The target was sulfite oxidase from Euzebya, possibly a single domain of it.

Target sequence: MSSPNAHRLPPGQYEARGWPVLHFGAPPAVDAATWTVTASGAIEHPTTWTLEQFRALPRTTLTADFHCVTKFSVFDNEWHGVAARTVFAELQPTAEASHVMLHGAEGYTTNVPLDAMLDDDVLFAWRRNGEDLTVEHGWPLRLILPKRYAWKSAKWLSGIEVMAGDRRGFWEERGYHNDASPFTEERYSYQEG

Starting minibinder sequence: NKEELLEELAEELGVGPNSEDDRAMRNAIEEVIRLAERRHGGKFSDEMKEEALELAKLAFKFF

Predicted starting complex, target first:
Amino acid sequence: MSSPNAHRLPPGQYEARGWPVLHFGAPPAVDAATWTVTASGAIEHPTTWTLEQFRALPRTTLTADFHCVTKFSVFDNEWHGVAARTVFAELQPTAEASHVMLHGAEGYTTNVPLDAMLDDDVLFAWRRNGEDLTVEHGWPLRLILPKRYAWKSAKWLSGIEVMAGDRRGFWEERGYHNDASPFTEERYSYQEG
Amino acid sequence: NKEELLEELAEELGVGPNSEDDRAMRNAIEEVIRLAERRHGGKFSDEMKEEALELAKLAFKFF
Repeated sequence: MSSPNAHRLPPGQYEARGWPVLHFGAPPAVDAATWTVTASGAIEHPTTWTLEQFRALPRTTLTADFHCVTKFSVFDNEWHGVAARTVFAELQPTAEASHVMLHGAEGYTTNVPLDAMLDDDVLFAWRRNGEDLTVEHGWPLRLILPKRYAWKSAKWLSGIEVMAGDRRGFWEERGYHNDASPFTEERYSYQEG
Repeated sequence: NKEELLEELAEELGVGPNSEDDRAMRNAIEEVIRLAERRHGGKFSDEMKEEALELAKLAFKFF
């Protein structure tokens, strides 16, 4: 599509003309007034935030790219939210903490190494390009993990479980790659090794 | 064959040929057909096709 960004495409990707919606049926029912985010596991400070409390943490805006395993990439997204570093500074992972399981609506899970969560381009976002995310794109809260395929950028986030070891999430246990780097085309678990 | 199954699933799931959303959803169907095929030992059985349909619905939600 756009020739100016061709050099930025990870292997096997094309640039989308917008931000495609993959959806079948109704999105999850979301009630911001009752939404909570619960943090648990290998942390000194377990907590449950209301959405209002979570969004009142120090906020940031950053620009990053979005790479879906279904081959589309969207460049230069201006995300607004709370940096993952800010969240984990509040939670205080213990010495044995190594990985994080993200929990989303309807039982969705995905696992990420703790050190990857602490990268400077990772945030929990609710706005893109100056507007709230739609529910279809993950409102009221979504992980943005730019260096991994977008299934790790969990939509409708409700839980942050810090683990003292790794456990595979929804797609990772169904044959998708545990690390999910677009830049080395890590799509499938059989590539692990 | 995979191409035939892709069109069958796209039709069943109401996925058209031309929009940006349609393209992404067709790519998702292709991805889950590959997964289902591997999980069923390379066989295009009725069980494999049924799993591909289930996975496509999940991909449309969770991808």

Every structure and every effect on binding described here was predicted by computation, not measured.

The first candidate carried L58F and F62L in the binder's third helix, where both original residues touched target F170 and W171, and F62 also met target Y108 and W156. It scored below the starting design. F58 lost target W171 and L62 lost target W156. This aromatic patch may prefer the original arrangement of leucine and ring, though neither mutation was tested alone.

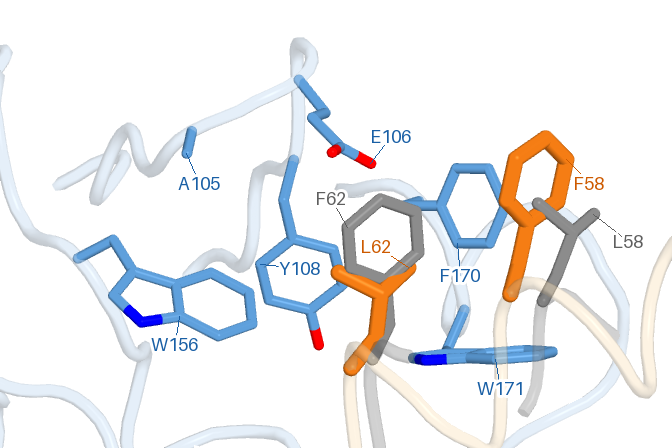
F62L and L58F near target Y108, W156, F170 and W171, with old side chains gray, new ones orange and target residues blue. These views use one predicted model apiece and draw its polar contacts as dashes; only those that persist from model to model count as bonds in the text.

The next candidate combined D21N, R39D and F60Y. Binder D21 had hydrogen-bonded to the target's V21 backbone, R39 had grazed target R174, and F60 had rested on target H23 and F24. The set was predicted to be very harmful. N21 kept its bond, D39 had no steady partner, and Y60 added hydrogen bonds to target A26 and K155. Packing lost at binder L35, A59 and F62 may have outweighed those gains.

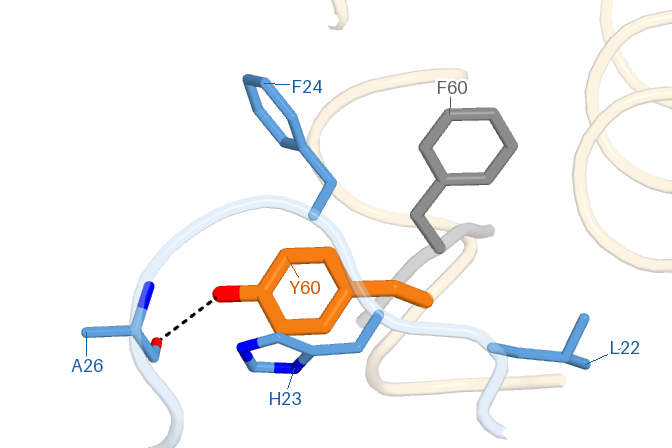
F60Y beside target L22, H23, F24 and A26.

R38I and F62Y changed an arginine lying on target Y190 and the phenylalanine in the aromatic patch. The pair was predicted to be harmless. I38 still reached Y190, suggesting that this contact needed no charge. Y62 gave up target F170 and W171 but hydrogen-bonded to target E106, perhaps an even trade.

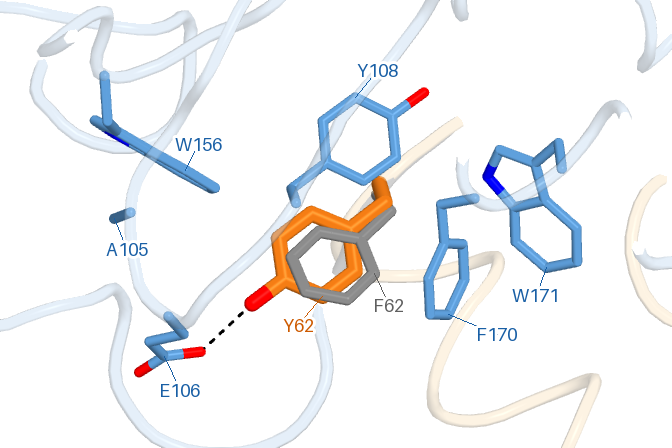
F62Y among target E106, Y108, W156, F170 and W171.

In the second helix, A28P and V32D replaced an alanine that skimmed target L22 and T70 and a valine just reaching target Y176. The candidate scored far below the starting design. D32 hydrogen-bonded to Y176, but binder D21 lost its bond to target V21. Proline may have distorted the helix, and a partly buried carboxylate could have added a cost.

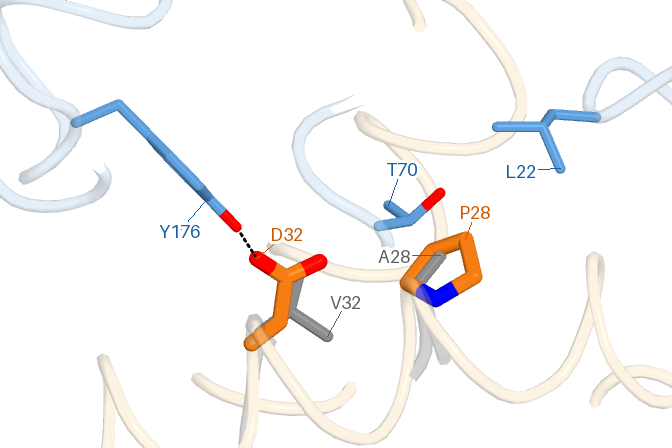
A28P and V32D with target L22, T70 and Y176.

R23L and F60I altered side chains that lay against target Y14 and against target H23 and F24, respectively. They were predicted to be tolerated, with no clear gain. L23 stayed on Y14 and I60 shifted to target L22, so nonpolar contact apparently sufficed at both positions.

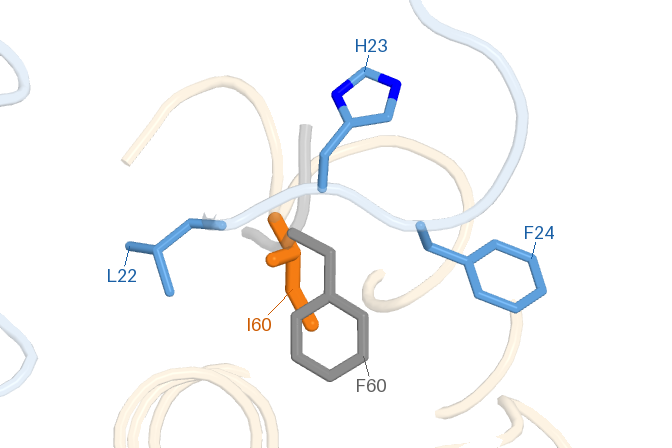
F60I near target L22, H23 and F24.

Another candidate joined D21S, M25Q and F60L, at residues that had contacted the target stretch from V21 to F24. It scored about level with the starting design. S21 preserved the bond to target V21, while the Q25 side chain and L60 backbone bonded to the target's H23 backbone. This loop seemed to accept several kinds of polar partner.

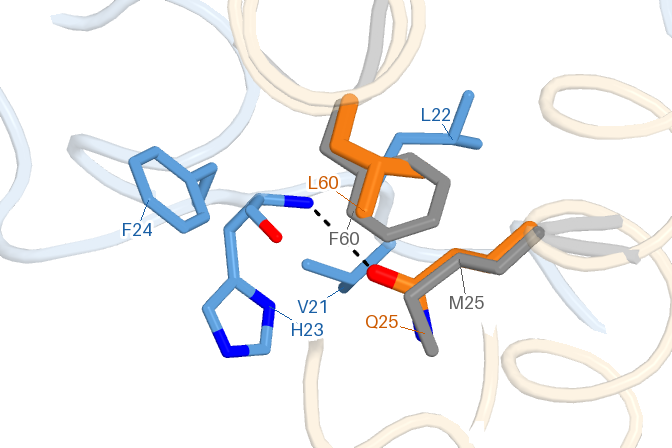
F60L and M25Q along target V21 to F24.

E30K and E31N removed acids from the second helix, where E30 had formed a salt bridge with target K71 and E31 a hydrogen bond with target Y188. The pair was predicted to improve binding and was carried forward as the best design so far. K30 made no steady contact, but N31 kept the Y188 bond, packed against that ring and bonded to the target's V69 backbone. The shorter, neutral amide probably fitted better, although its effect was not isolated.

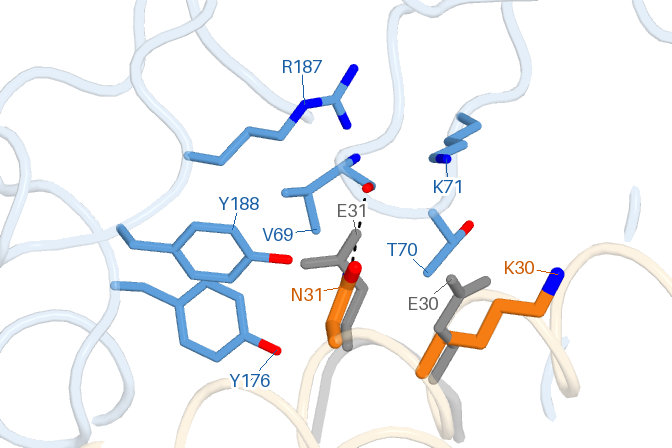
E31N and E30K near target V69, K71 and Y188.

L13Y, L35A and R38F came next. Binder L13 had touched target F24, L35 had covered target G175, Y176 and Y188, and R38 had met target Y190. The combination was predicted to be severely damaging. Y13 stayed on F24, but A35 moved to target W171, F38 moved to target R174 and G175, and binder D21 left target V21. Losing bulk at position 35 may have let the binder slip.

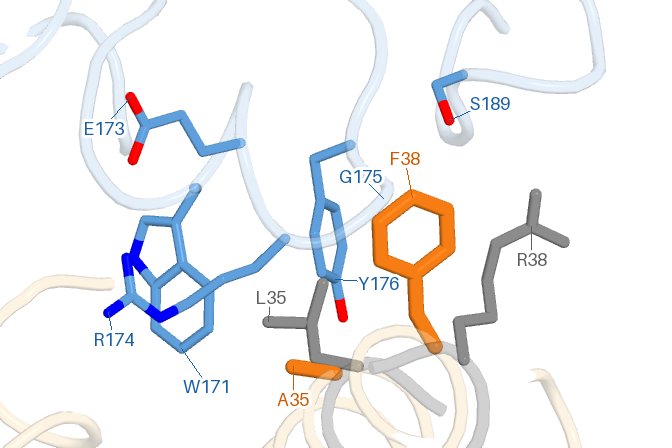
L35A and R38F near target W171, R174 and G175, with the old binder laid onto the new pose.

A24S, F60L and F62K changed binder residues seated on target L22 and F72, on target H23 and F24, and in the aromatic patch, respectively. This candidate scored far below the best design so far. It could not be placed reliably on the target, so contacts offered no explanation. Putting polar groups into largely nonpolar sites was a plausible cause.

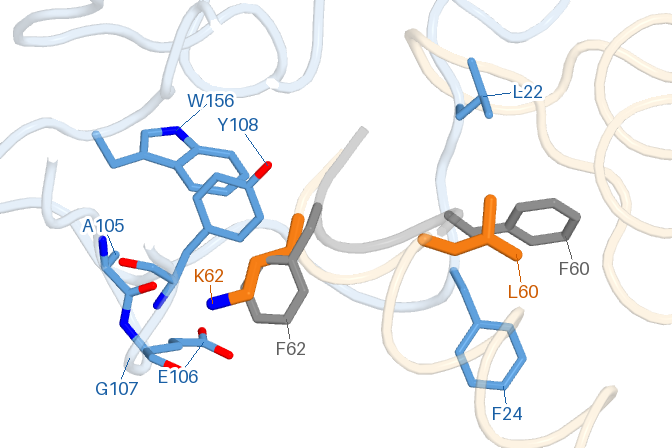
F62K and F60L near target F24, E106, Y108 and W156, with the variant laid onto the earlier design's pose.

R39Y, A59W and F63L were tried together. R39 had brushed target R174 and G175, A59 had touched target W171, and the terminal F63 had filled a pocket lined by target L22, V69, T70, W151, W171 and Y176. The mutations were predicted to destabilize the complex greatly. Y39 bonded to the target's G175 backbone, and W59 took over much of the pocket, leaving L63 packed only against W151. A ring supplied from another position was apparently a poor substitute.

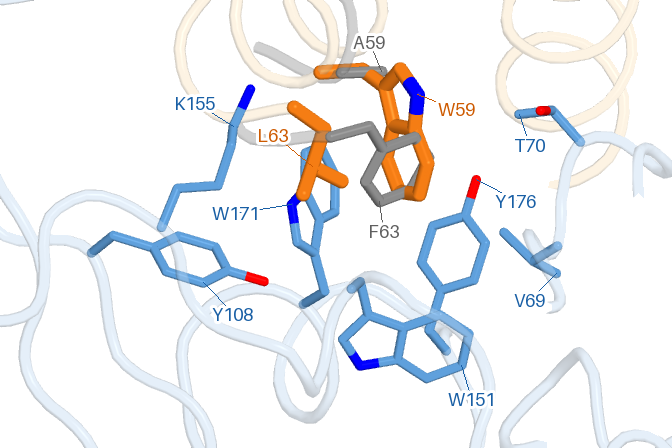
F63L and A59W among target V69, T70, W151, W171 and Y176.

A24L and F62Y enlarged the alanine facing target L22 and F72 and the ring facing target E106, Y108, F170 and W171. They were predicted to impair binding sharply. Y62 hydrogen-bonded to target A105 and E106 and L24 added target P20, but binder E20 and D21 lost their bonds to target G18 and V21. Since F62Y had been tolerated in another combination, the likelier culprit was leucine wedging the helix away from that loop.

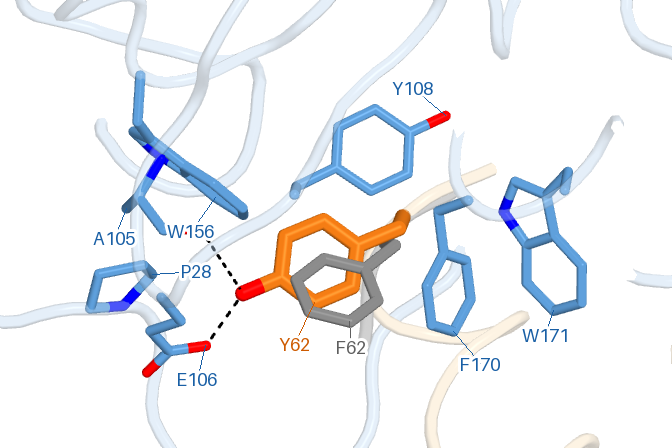
F62Y beside target A105, E106, Y108 and W156.

M25K, N31H and R34K altered the methionine on target L22, the asparagine bonded to target V69 and Y188, and the arginine lying on target Y188 and Y190. The candidate scored far below the best design so far. K25 stayed on L22, H31 bonded to target Y176 in place of V69, and K34 lost Y190. The bulkier ring or the new charge beside a leucine could have been responsible.

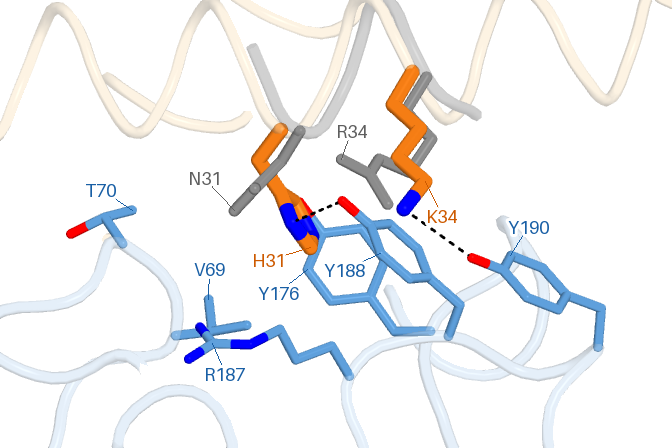
N31H and R34K near target V69, Y176, Y188 and Y190.

N31H was then paired with G14R, at a binder loop glycine with no steady target contact. This pair was predicted to be strongly harmful. H31 retained the bonds to target V69 and Y188 and R14 found no partner, yet binder E20 lost its bonds to the target's R17 and G18 backbone. The local contacts did not explain the result, though replacing glycine may have strained the binder's loop.

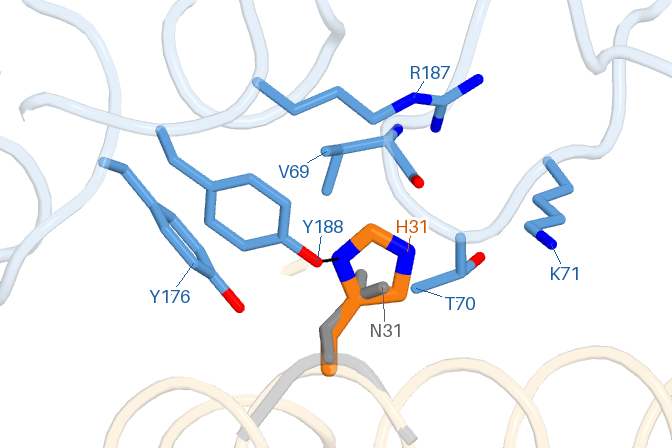
N31H with target V69, T70, Y176 and Y188.

D21E, K57A and A59V changed residues that had touched target V21, F24 and W171, respectively. They were predicted to destabilize the complex markedly. E21 packed against target P20 and V21 without the backbone bond, A57 lost contact, and V59 remained on W171. Glutamate was perhaps too long to make the bond that aspartate, asparagine and serine had all formed.

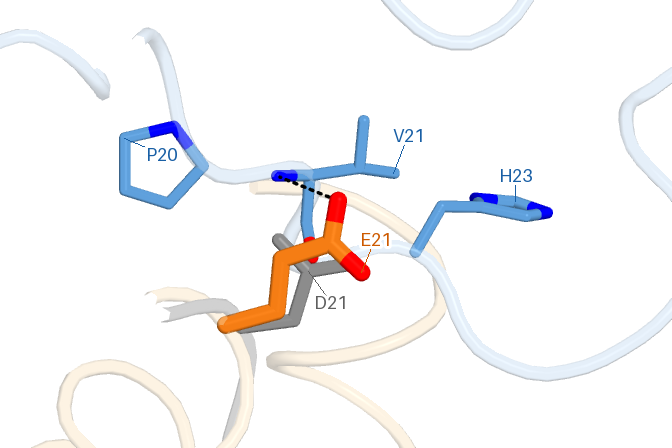
D21E beside target P20, V21 and H23.

S19T, V32A and L35I involved a loop serine without steady target contact, the valine grazing target Y176, and the leucine on target G175, Y176 and Y188. The set was predicted to be advantageous and was kept in the best design so far. I35 held the same partners, while binder N31 gained packing on Y176 and the backbones of binder F60 and K61 bonded to target F24 and H23. Subtle reshaping may have seated the binder more closely, but no single mutation could be credited.

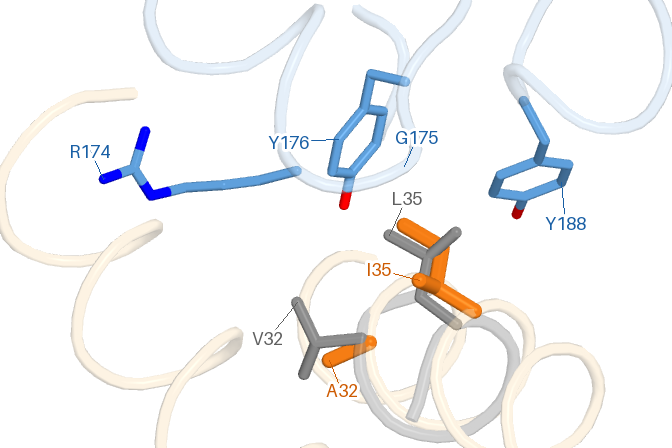
L35I and V32A near target G175, Y176 and Y188.

E20D, A28M and L55I followed. Binder E20 had bonded to the target's R17 and G18 backbone, A28 had lightly met target T70 and Y176, and L55 had skimmed target W171 and R174. The candidate scored below the best design so far. D20 traded the backbone bonds for a salt bridge with R17, M28 pressed on target L22 and T70, and binder F63 lost target W151. Aspartate may have been too short, or methionine may have crowded the F63 pocket.

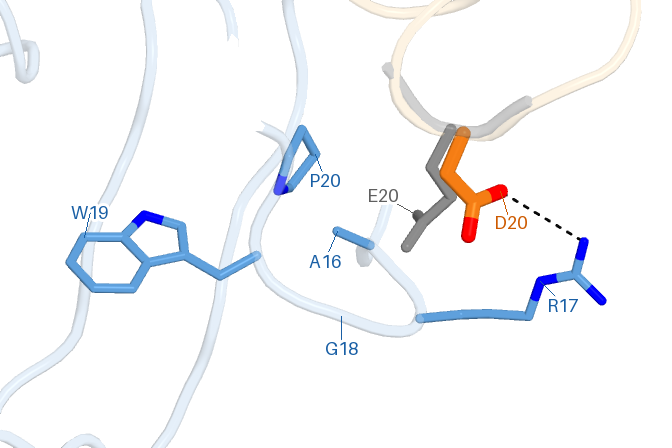
E20D along target A16, R17 and G18.

I35F and L55F put rings in place of the isoleucine on target G175, Y176 and Y188 and the leucine at the edge of target W171 and R174. They were predicted to be highly damaging. F55 remained peripheral, while F35 lay on R174 and G175, and both it and binder N31 lost their packing against Y176 and Y188. The space beside these tyrosines probably could not accommodate a phenyl ring.

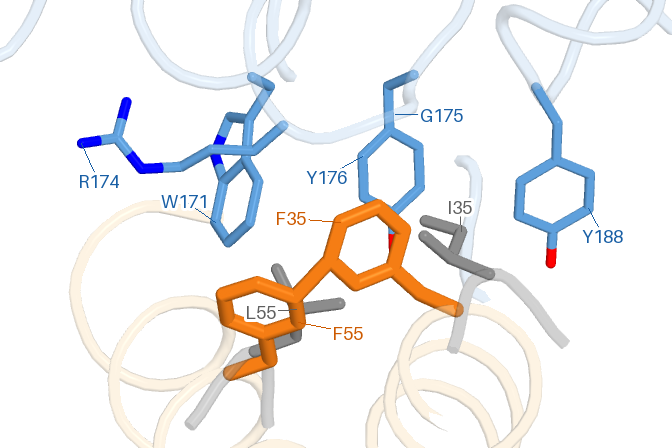
I35F and L55F near target W171, R174, G175, Y176 and Y188.

The best design overall carried S19T, E30K, E31N, V32A and L35I. It scored above the starting design, and its interface was predicted with confidence.

Final sequence: NKEELLEELAEELGVGPNTEDDRAMRNAIKNAIRIAERRHGGKFSDEMKEEALELAKLAFKFF

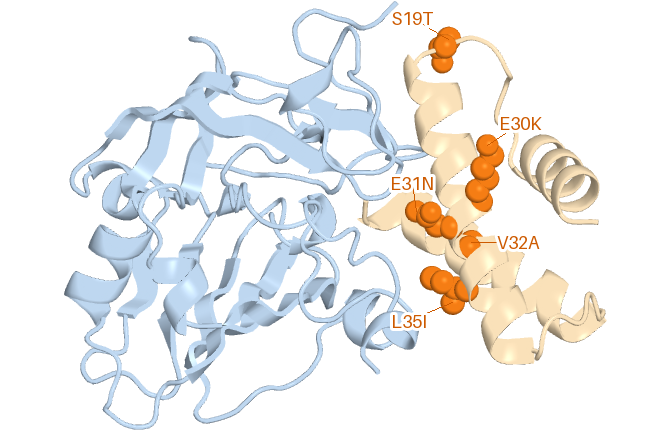
The final complex, with the target pale blue, the binder pale orange and side chains that differ from the start as orange spheres.

The predictions favored a binder that combined nonpolar packing on the target's aromatic residues with hydrogen bonds to its loop backbones. At the binder's C-terminal end, this meant phenylalanine at 63, an aromatic ring at 62, and leucine at 58 and alanine at 59 against target W171. Along the second helix, it meant glutamate at 20 and a short polar residue at 21 for the target loop from R17 to V21, alanine at 24, asparagine at 31 between target V69 and Y188, and a medium aliphatic side chain at 35. Binder positions 23, 38 and 60 accepted aliphatic replacements, and the salt bridge from position 30 was dispensable.

Because mutations always came in groups, the things to avoid were also inferences. The predictions disfavored candidates with extra bulk at binder position 24 or 59, proline at 28 together with aspartate at 32, histidine at 31, alanine or phenylalanine at 35, or no ring at 62 or 63.